# Minibinder design against a putative gamma-glutamylcyclotransferase from Croceicoccus

Target sequence: MLRHLFLYGTLQADTDTPMARWLAPKLRRAHRASLAGRLIAVASRGGYYPALMTVGDHRRVQGTLVQAALSPRDWRILDRYEGAEYRRERVWVRAPDGVVRADVYRWAGARPPGTVPIWHGDFPQWLAERGASPYRGS

Starting binder sequence: MSEIEELIKVMKKYLKKLQEAMKQNKDEDIYDILEEFQEEISKILDKNENDDLEDIIEDFGDFIDKMIKEYFEKKKKEEEEQ

Folding the sequences together gives this model.
Amino acid sequence: MLRHLFLYGTLQADTDTPMARWLAPKLRRAHRASLAGRLIAVASRGGYYPALMTVGDHRRVQGTLVQAALSPRDWRILDRYEGAEYRRERVWVRAPDGVVRADVYRWAGARPPGTVPIWHGDFPQWLAERGASPYRGS
Amino acid sequence: MSEIEELIKVMKKYLKKLQEAMKQNKDEDIYDILEEFQEEISKILDKNENDDLEDIIEDFGDFIDKMIKEYFEKKKKEEEEQ
């Protein structure tokens, strides 16, 4: 069954992470899209990952809206990859052909220390600007 | 006011706004209304640890999504008839 999924972090193809490569063949139709919210970057030993902290803020988070052809096992793999600090939620996303309700992983844990706001809301662009590497796995 | 009553009040407010925007063919307002609604819902959820609220929001969201899809399908059909 196809579900809309909004990708804003290390699952996006242009981050070239192992999980993004695993996910790519399961995706159909990709469009640039956005939602209202606040994005931060979190440093880890293996690179940076983003956290969507607030939905419905005045700021925009840029990302990729996809149709995901995922089995129940595939969804469990994604949920496990994102981890307990993220909650999968349904939100409305602004896409070129209108508004679409999609799954997104929002930060639901305690605020991590040493975070940096991503004011323009585009995580791959933020990485490129800093010459930084994305978090590549657990 | 209970958190459920607060949620229902917000849901009624934004449903009315959405229906008015659709009646007036103000499609860009639909996007703004939905984003405002999401912000208000986020505030309620941040203040309340109640799984019933999340279930209600999900059901209402599905209803709103269907209504939006039907609105744009109707507009597409009308354009094809011209």

All structures here are computed, and every statement about binding is a prediction drawn from a modeled interface rather than a measurement.

## Along binder helices 2 and 3

The first trial swaps lysine 76 to arginine in helix 3, and the variant is expected to be a weaker binder than the starting design, our initial reference. Neither side chain keeps in touch with the target. Elsewhere, the target's Trp92 loses the binder's Phe37 and gains its Asp65 and Ile68, but these shifts don't clearly explain the result.

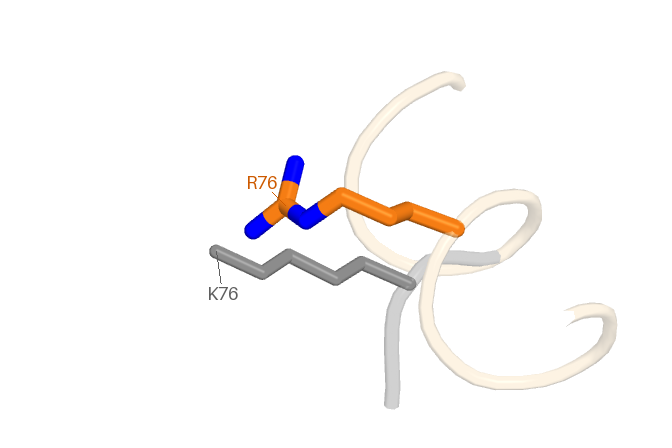
Lysine 76 to arginine, with the old side chain in gray and the new in orange; target residues, blue in these close-ups, are too distant to appear here. Throughout, dashed lines are the polar contacts of just the one model drawn; only those that persist from model to model count as bonds in the text.

Swapping serine 42 to glutamate in helix 2 is also expected to give a weaker binder. The serine has no lasting target contact, and the variant cannot be placed reliably. A long, charged side chain may be hard to accommodate here, though no contact confirms that.

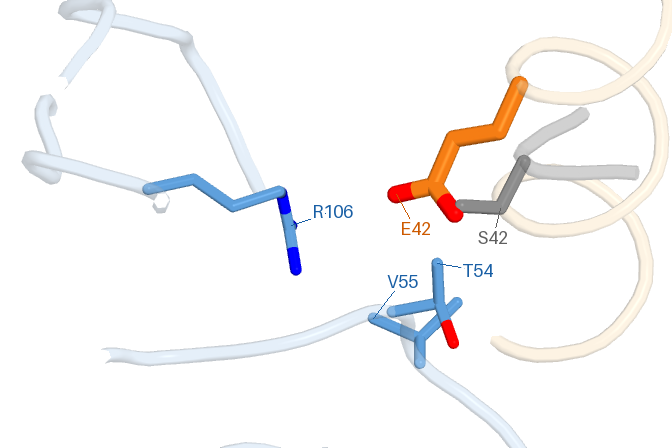
Serine 42 to glutamate, beside the target's Thr54, Val55 and Arg106.

With phenylalanine 37 to leucine, also in helix 2, predicted binding is about the same. Both side chains rest against the target's Trp92, which suggests that this contact does not need an aromatic ring. The reference stays as it is.

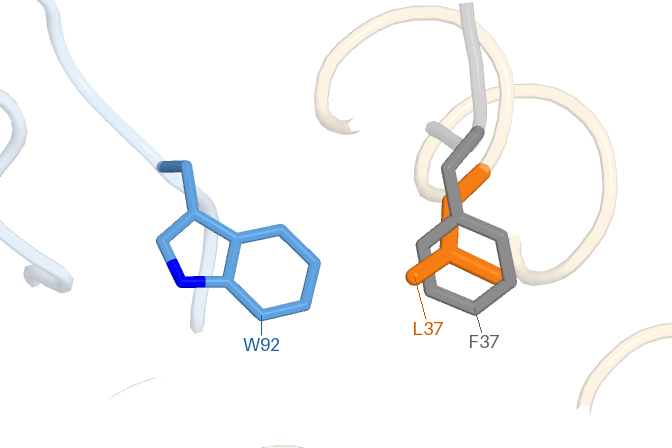
Phenylalanine 37 to leucine, with the target's Trp92.

Next is glutamine 38 to methionine, which is expected to be a much weaker binder. In helix 2, the glutamine lies against the target's Val91 and Trp92 and hydrogen bonds to the Trp92 backbone. Methionine is similar in length but has no amide, and the modeled complex becomes uncertain. The likely problem is a backbone group on the target strand left without its polar partner.

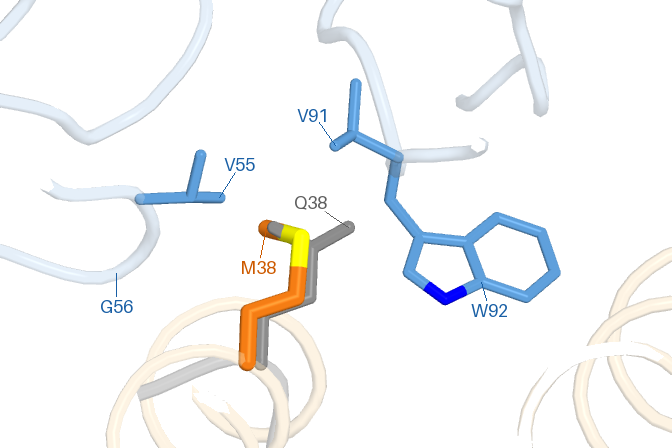
Glutamine 38 to methionine, among the target's Val55, Gly56, Val91 and Trp92.

## Helix 2 opposite the target's Arg94 and Val99

Tyrosine 31 to serine leaves expected binding essentially unchanged. The tyrosine leans on the target's Arg94 and Val99, which serine only grazes. Meanwhile, the binder's Glu35 moves off the target's Ala36 and against Arg94, and its Ser42 hydrogen bonds to the target's Val55 backbone. Either the ring contributes little or these adjustments compensate. Tyrosine stays in the reference.

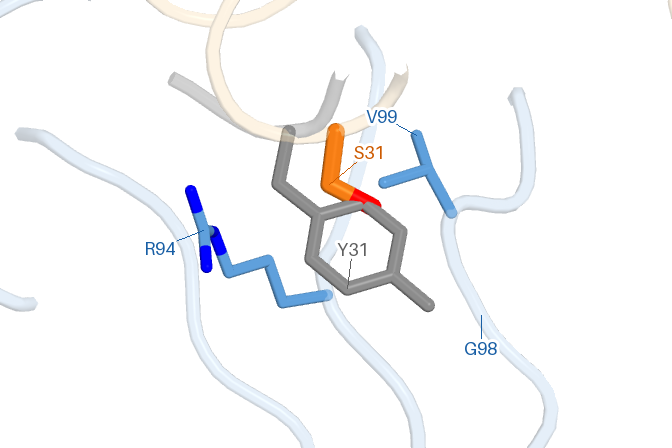
Tyrosine 31 to serine, near the target's Arg94, Gly98 and Val99.

A much weaker binder is expected from leucine 34 to phenylalanine. The leucine nestles against the target's Trp92 and Val99, whereas the variant has no dependable binding position. Both side chains are hydrophobic, so I suspect shape: a larger, rigid ring may not fit this space.

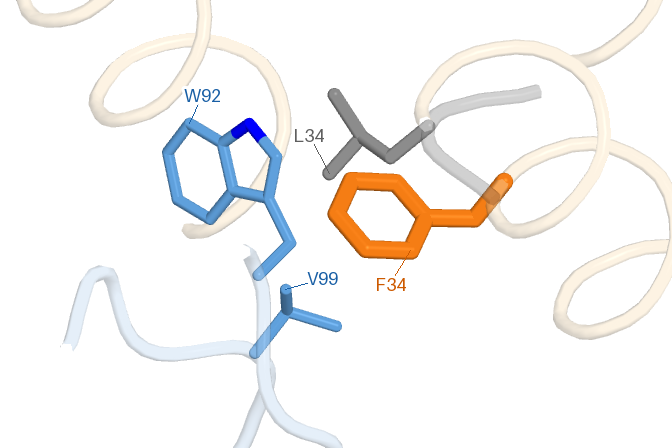
Leucine 34 to phenylalanine, with the target's Trp92 and Val99.

The trial of glutamate 35 to proline is expected to yield a weaker binder. Glutamate touches the target's Ala36 and forms salt bridges with its Arg60 and Arg94. Proline keeps only the Ala36 contact, and the binder's Asp32 loses its own bridge to Arg94. Lost charge pairing is a plausible cause, although proline also lacks a backbone NH and may distort the helix.

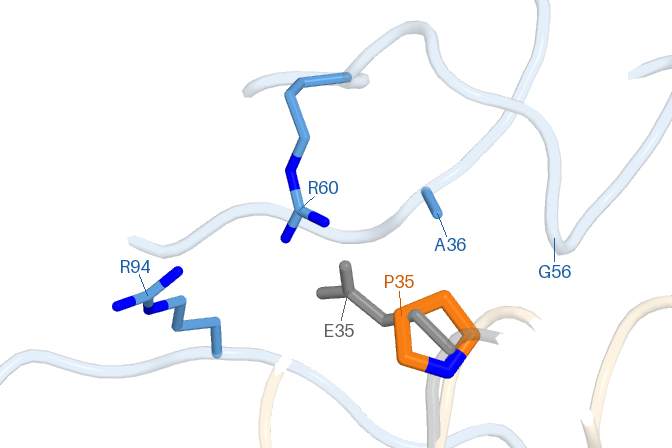
Glutamate 35 to proline, surrounded by the target's Ala36, Gly56, Arg60 and Arg94.

## Facing the target's Arg101, Gly56 and Trp92

For aspartate 62 to glycine in helix 3, the expectation is a weaker binder. The aspartate forms a salt bridge with the target's Arg101, and the glycine variant cannot be positioned with confidence. Glycine removes the charge and tends to loosen helices, so either effect could be responsible.

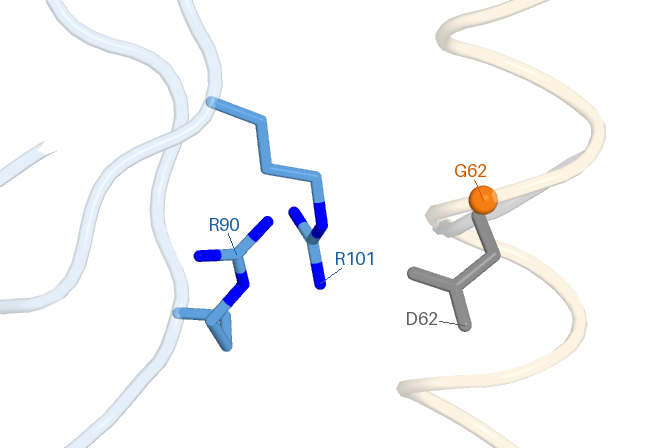
Aspartate 62 to glycine, opposite the target's Arg90 and Arg101.

Back in helix 2, glutamate 39 to alanine is expected to be a stronger binder. Both residues touch Gly56 in a target loop, and the glutamate has no salt bridge to give up. Alanine favors helices and probably makes the same contact without holding an unpaired charge against the loop. This variant becomes the reference.

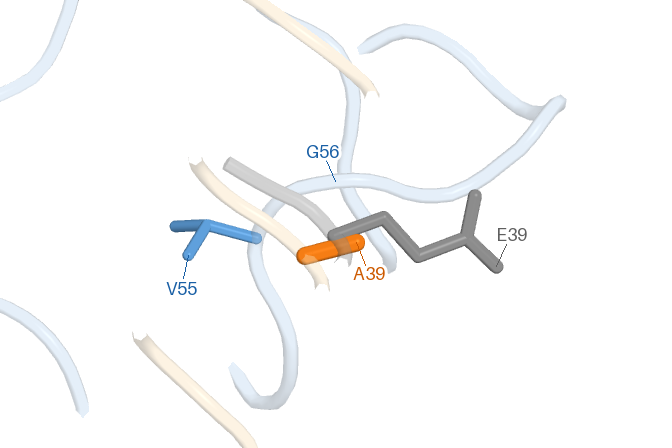
Glutamate 39 to alanine, next to the target's Val55 and Gly56.

On that background, glutamine 38 to asparagine is expected to make a much stronger binder. The shorter amide keeps the hydrogen bond to the target's Trp92 backbone and the contact with Val91, but now lies against Val55 instead of Trp92. The binder's Glu35 also settles against the target's Arg94. My reading is that asparagine supplies the polar group methionine lacks, at a length that seats the helix better. The swap joins the reference.

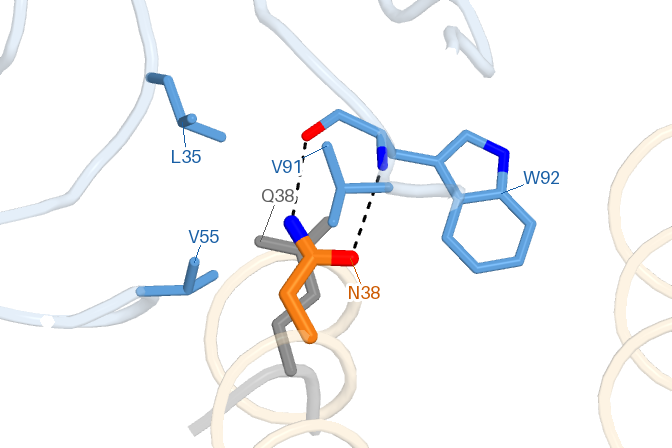
Glutamine 38 to asparagine, with the target's Leu35, Val55, Val91 and Trp92.

Phenylalanine 37 to isoleucine is expected to give a stronger binder as well, and is carried forward. Isoleucine preserves the contact with the target's Trp92, while the binder's Glu49, in a loop, gains a salt bridge to the target's Arg87. The compact side chain may allow a small adjustment of the whole helix. Leucine made no real difference on an earlier reference, so either isoleucine's branching or the intervening swaps could account for the contrast.

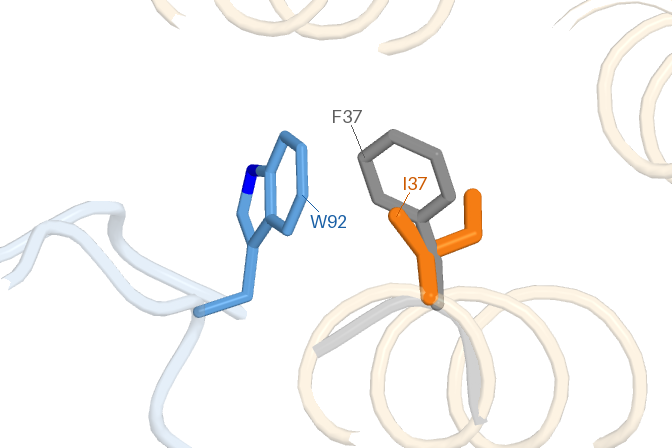
Phenylalanine 37 to isoleucine, against the target's Trp92.

## Helix 3 and the middle of helix 2

After aspartate 55 to glutamate in helix 3, predicted binding is much as before. Neither residue holds a contact with the target and the charge is conserved, so there is little to distinguish them. The reference keeps aspartate.

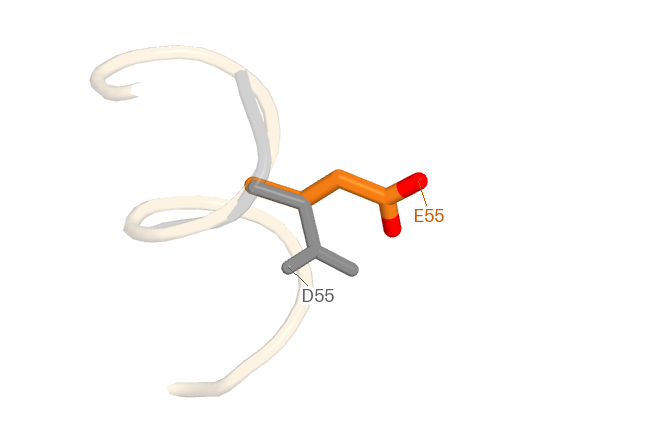
Aspartate 55 to glutamate, with no target residue near enough to draw.

Aspartate 65 to tyrosine, further along helix 3, is expected to be a weaker binder. In the reference, the aspartate hydrogen bonds to the target's Trp92 and sits against its Arg101. Tyrosine trades both for simple packing with Trp92. The binder's Ile68 also reaches that tryptophan, but its Ile37 loses touch with it, and its Asp62 no longer pairs with the target's Arg101. The ring appears to disturb more than it adds.

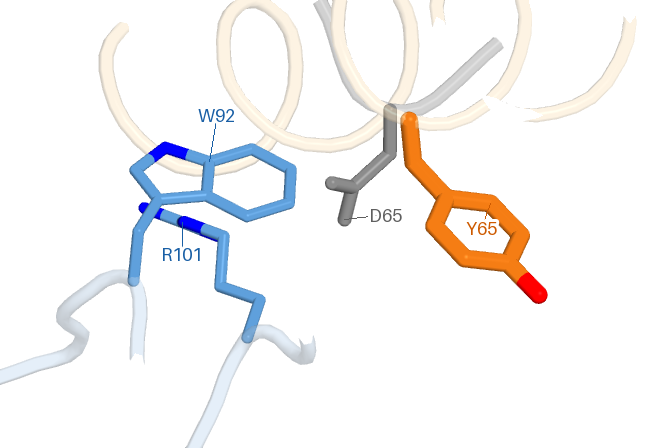
Aspartate 65 to tyrosine, with the target's Trp92 and Arg101.

Changing asparagine 38 to leucine is expected to produce a much weaker binder. Asparagine touches the target's Val55 and Val91 while bonding to the Trp92 backbone. Leucine is about the same size but cannot make that bond, and no reliable complex emerges. Together with methionine, this suggests that the position needs a hydrogen-bonding side chain despite its hydrophobic neighbors.

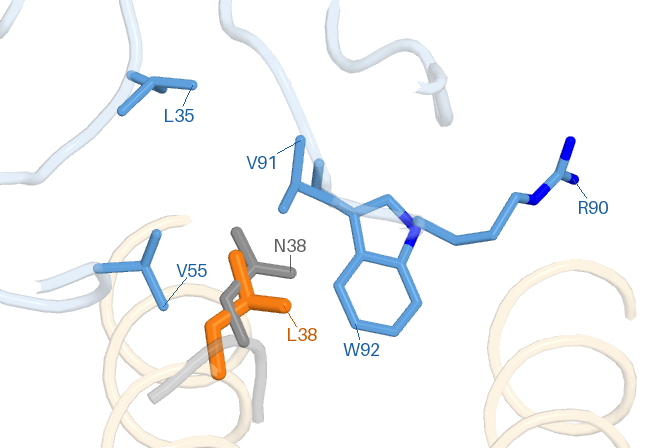
Asparagine 38 to leucine, amid the target's Leu35, Val55, Arg90, Val91 and Trp92.

With aspartate 65 to phenylalanine, a much weaker binder is expected. The swap removes the carboxylate that bonds to the target's Trp92 beside Arg101, and the variant's placement is uncertain. Both aromatic replacements point to a preference for a small acidic residue. Tyrosine's hydroxyl may soften the penalty, but its contacts don't show how.

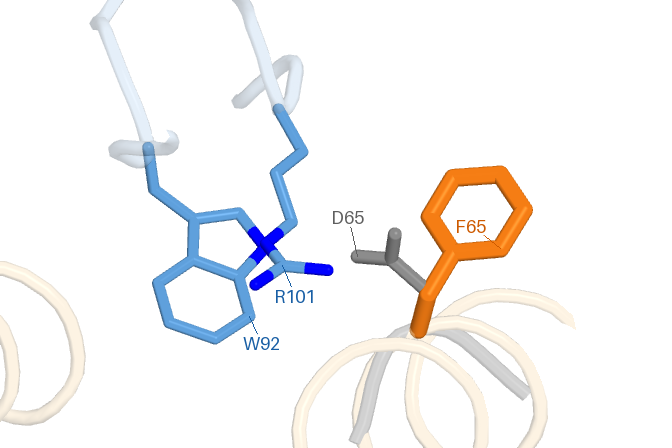
Aspartate 65 to phenylalanine, overlaid on the reference's pose, with the target's Trp92 and Arg101.

Serine 42 to aspartate is expected to bind about as well as the reference. By now, the serine hydrogen bonds to the target's Arg106. Aspartate forms salt bridges with the target's Arg87 and Arg106, bonds to the Val55 backbone, and touches Val55 and the like-charged Glu89. Elsewhere, the binder's Glu49 loses its bridge to Arg87 and its Glu35 leaves the target's Ala36, while its Asp46 moves away from Glu89. Gains and losses seem to cancel, and serine stays. Aspartate may be easier to fit than the longer glutamate, though that was tried on a different reference.

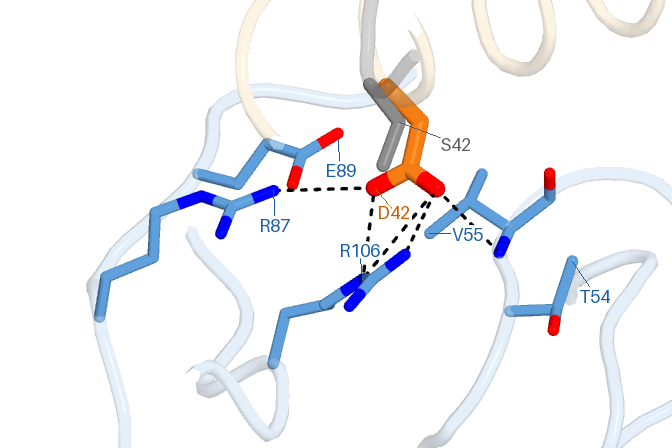
Serine 42 to aspartate, with the target's Thr54, Val55, Arg87, Glu89 and Arg106.

## The whole interface

The best design combines glutamate 39 to alanine, glutamine 38 to asparagine and phenylalanine 37 to isoleucine. It is expected to be a much stronger binder than the starting design, and its interface is modeled with confidence.

Final binder sequence: MSEIEELIKVMKKYLKKLQEAMKQNKDEDIYDILEEINAEISKILDKNENDDLEDIIEDFGDFIDKMIKEYFEKKKKEEEEQ

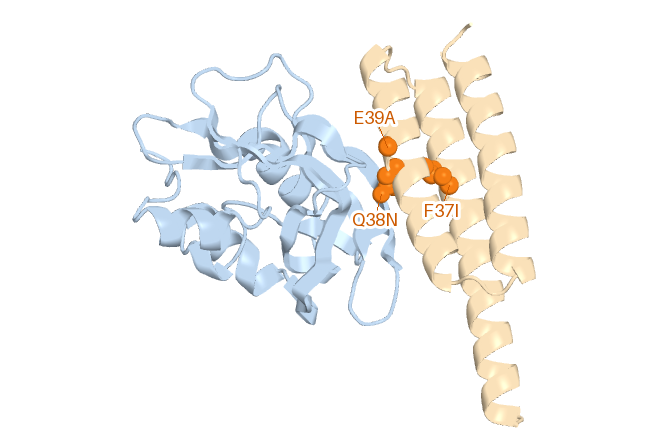
The final complex, with the target in pale blue, the binder in pale orange and the side chains that differ from the start as orange spheres.

The predictions favor compact hydrophobic side chains around the target's Trp92, supplied by the binder's Leu34, Ile37 and Ile64. Binder position 38 needs a hydrogen bond to that tryptophan's backbone, with asparagine the best residue tried. Alanine suits position 39 against the target's Gly56 loop, while position 31 tolerates losing its ring.

Around this center, the target's arginines favor acidic partners. The binder's Glu35 pairs with the target's Arg60 and Arg94, its Asp62 pairs with Arg101, and its Asp65 bonds to Trp92. Binder residues Glu28, Asp32, Asp46, Glu49 and Glu58 add further salt bridges, though none is tested directly. Extra charge pairs do not guarantee a predicted gain, as aspartate at position 42 shows.

In the binder, the predictions argue against aromatic rings at 34 and 65, nonpolar side chains at 38, proline at 35, glycine at 62 and, at least in the starting design, glutamate at 42.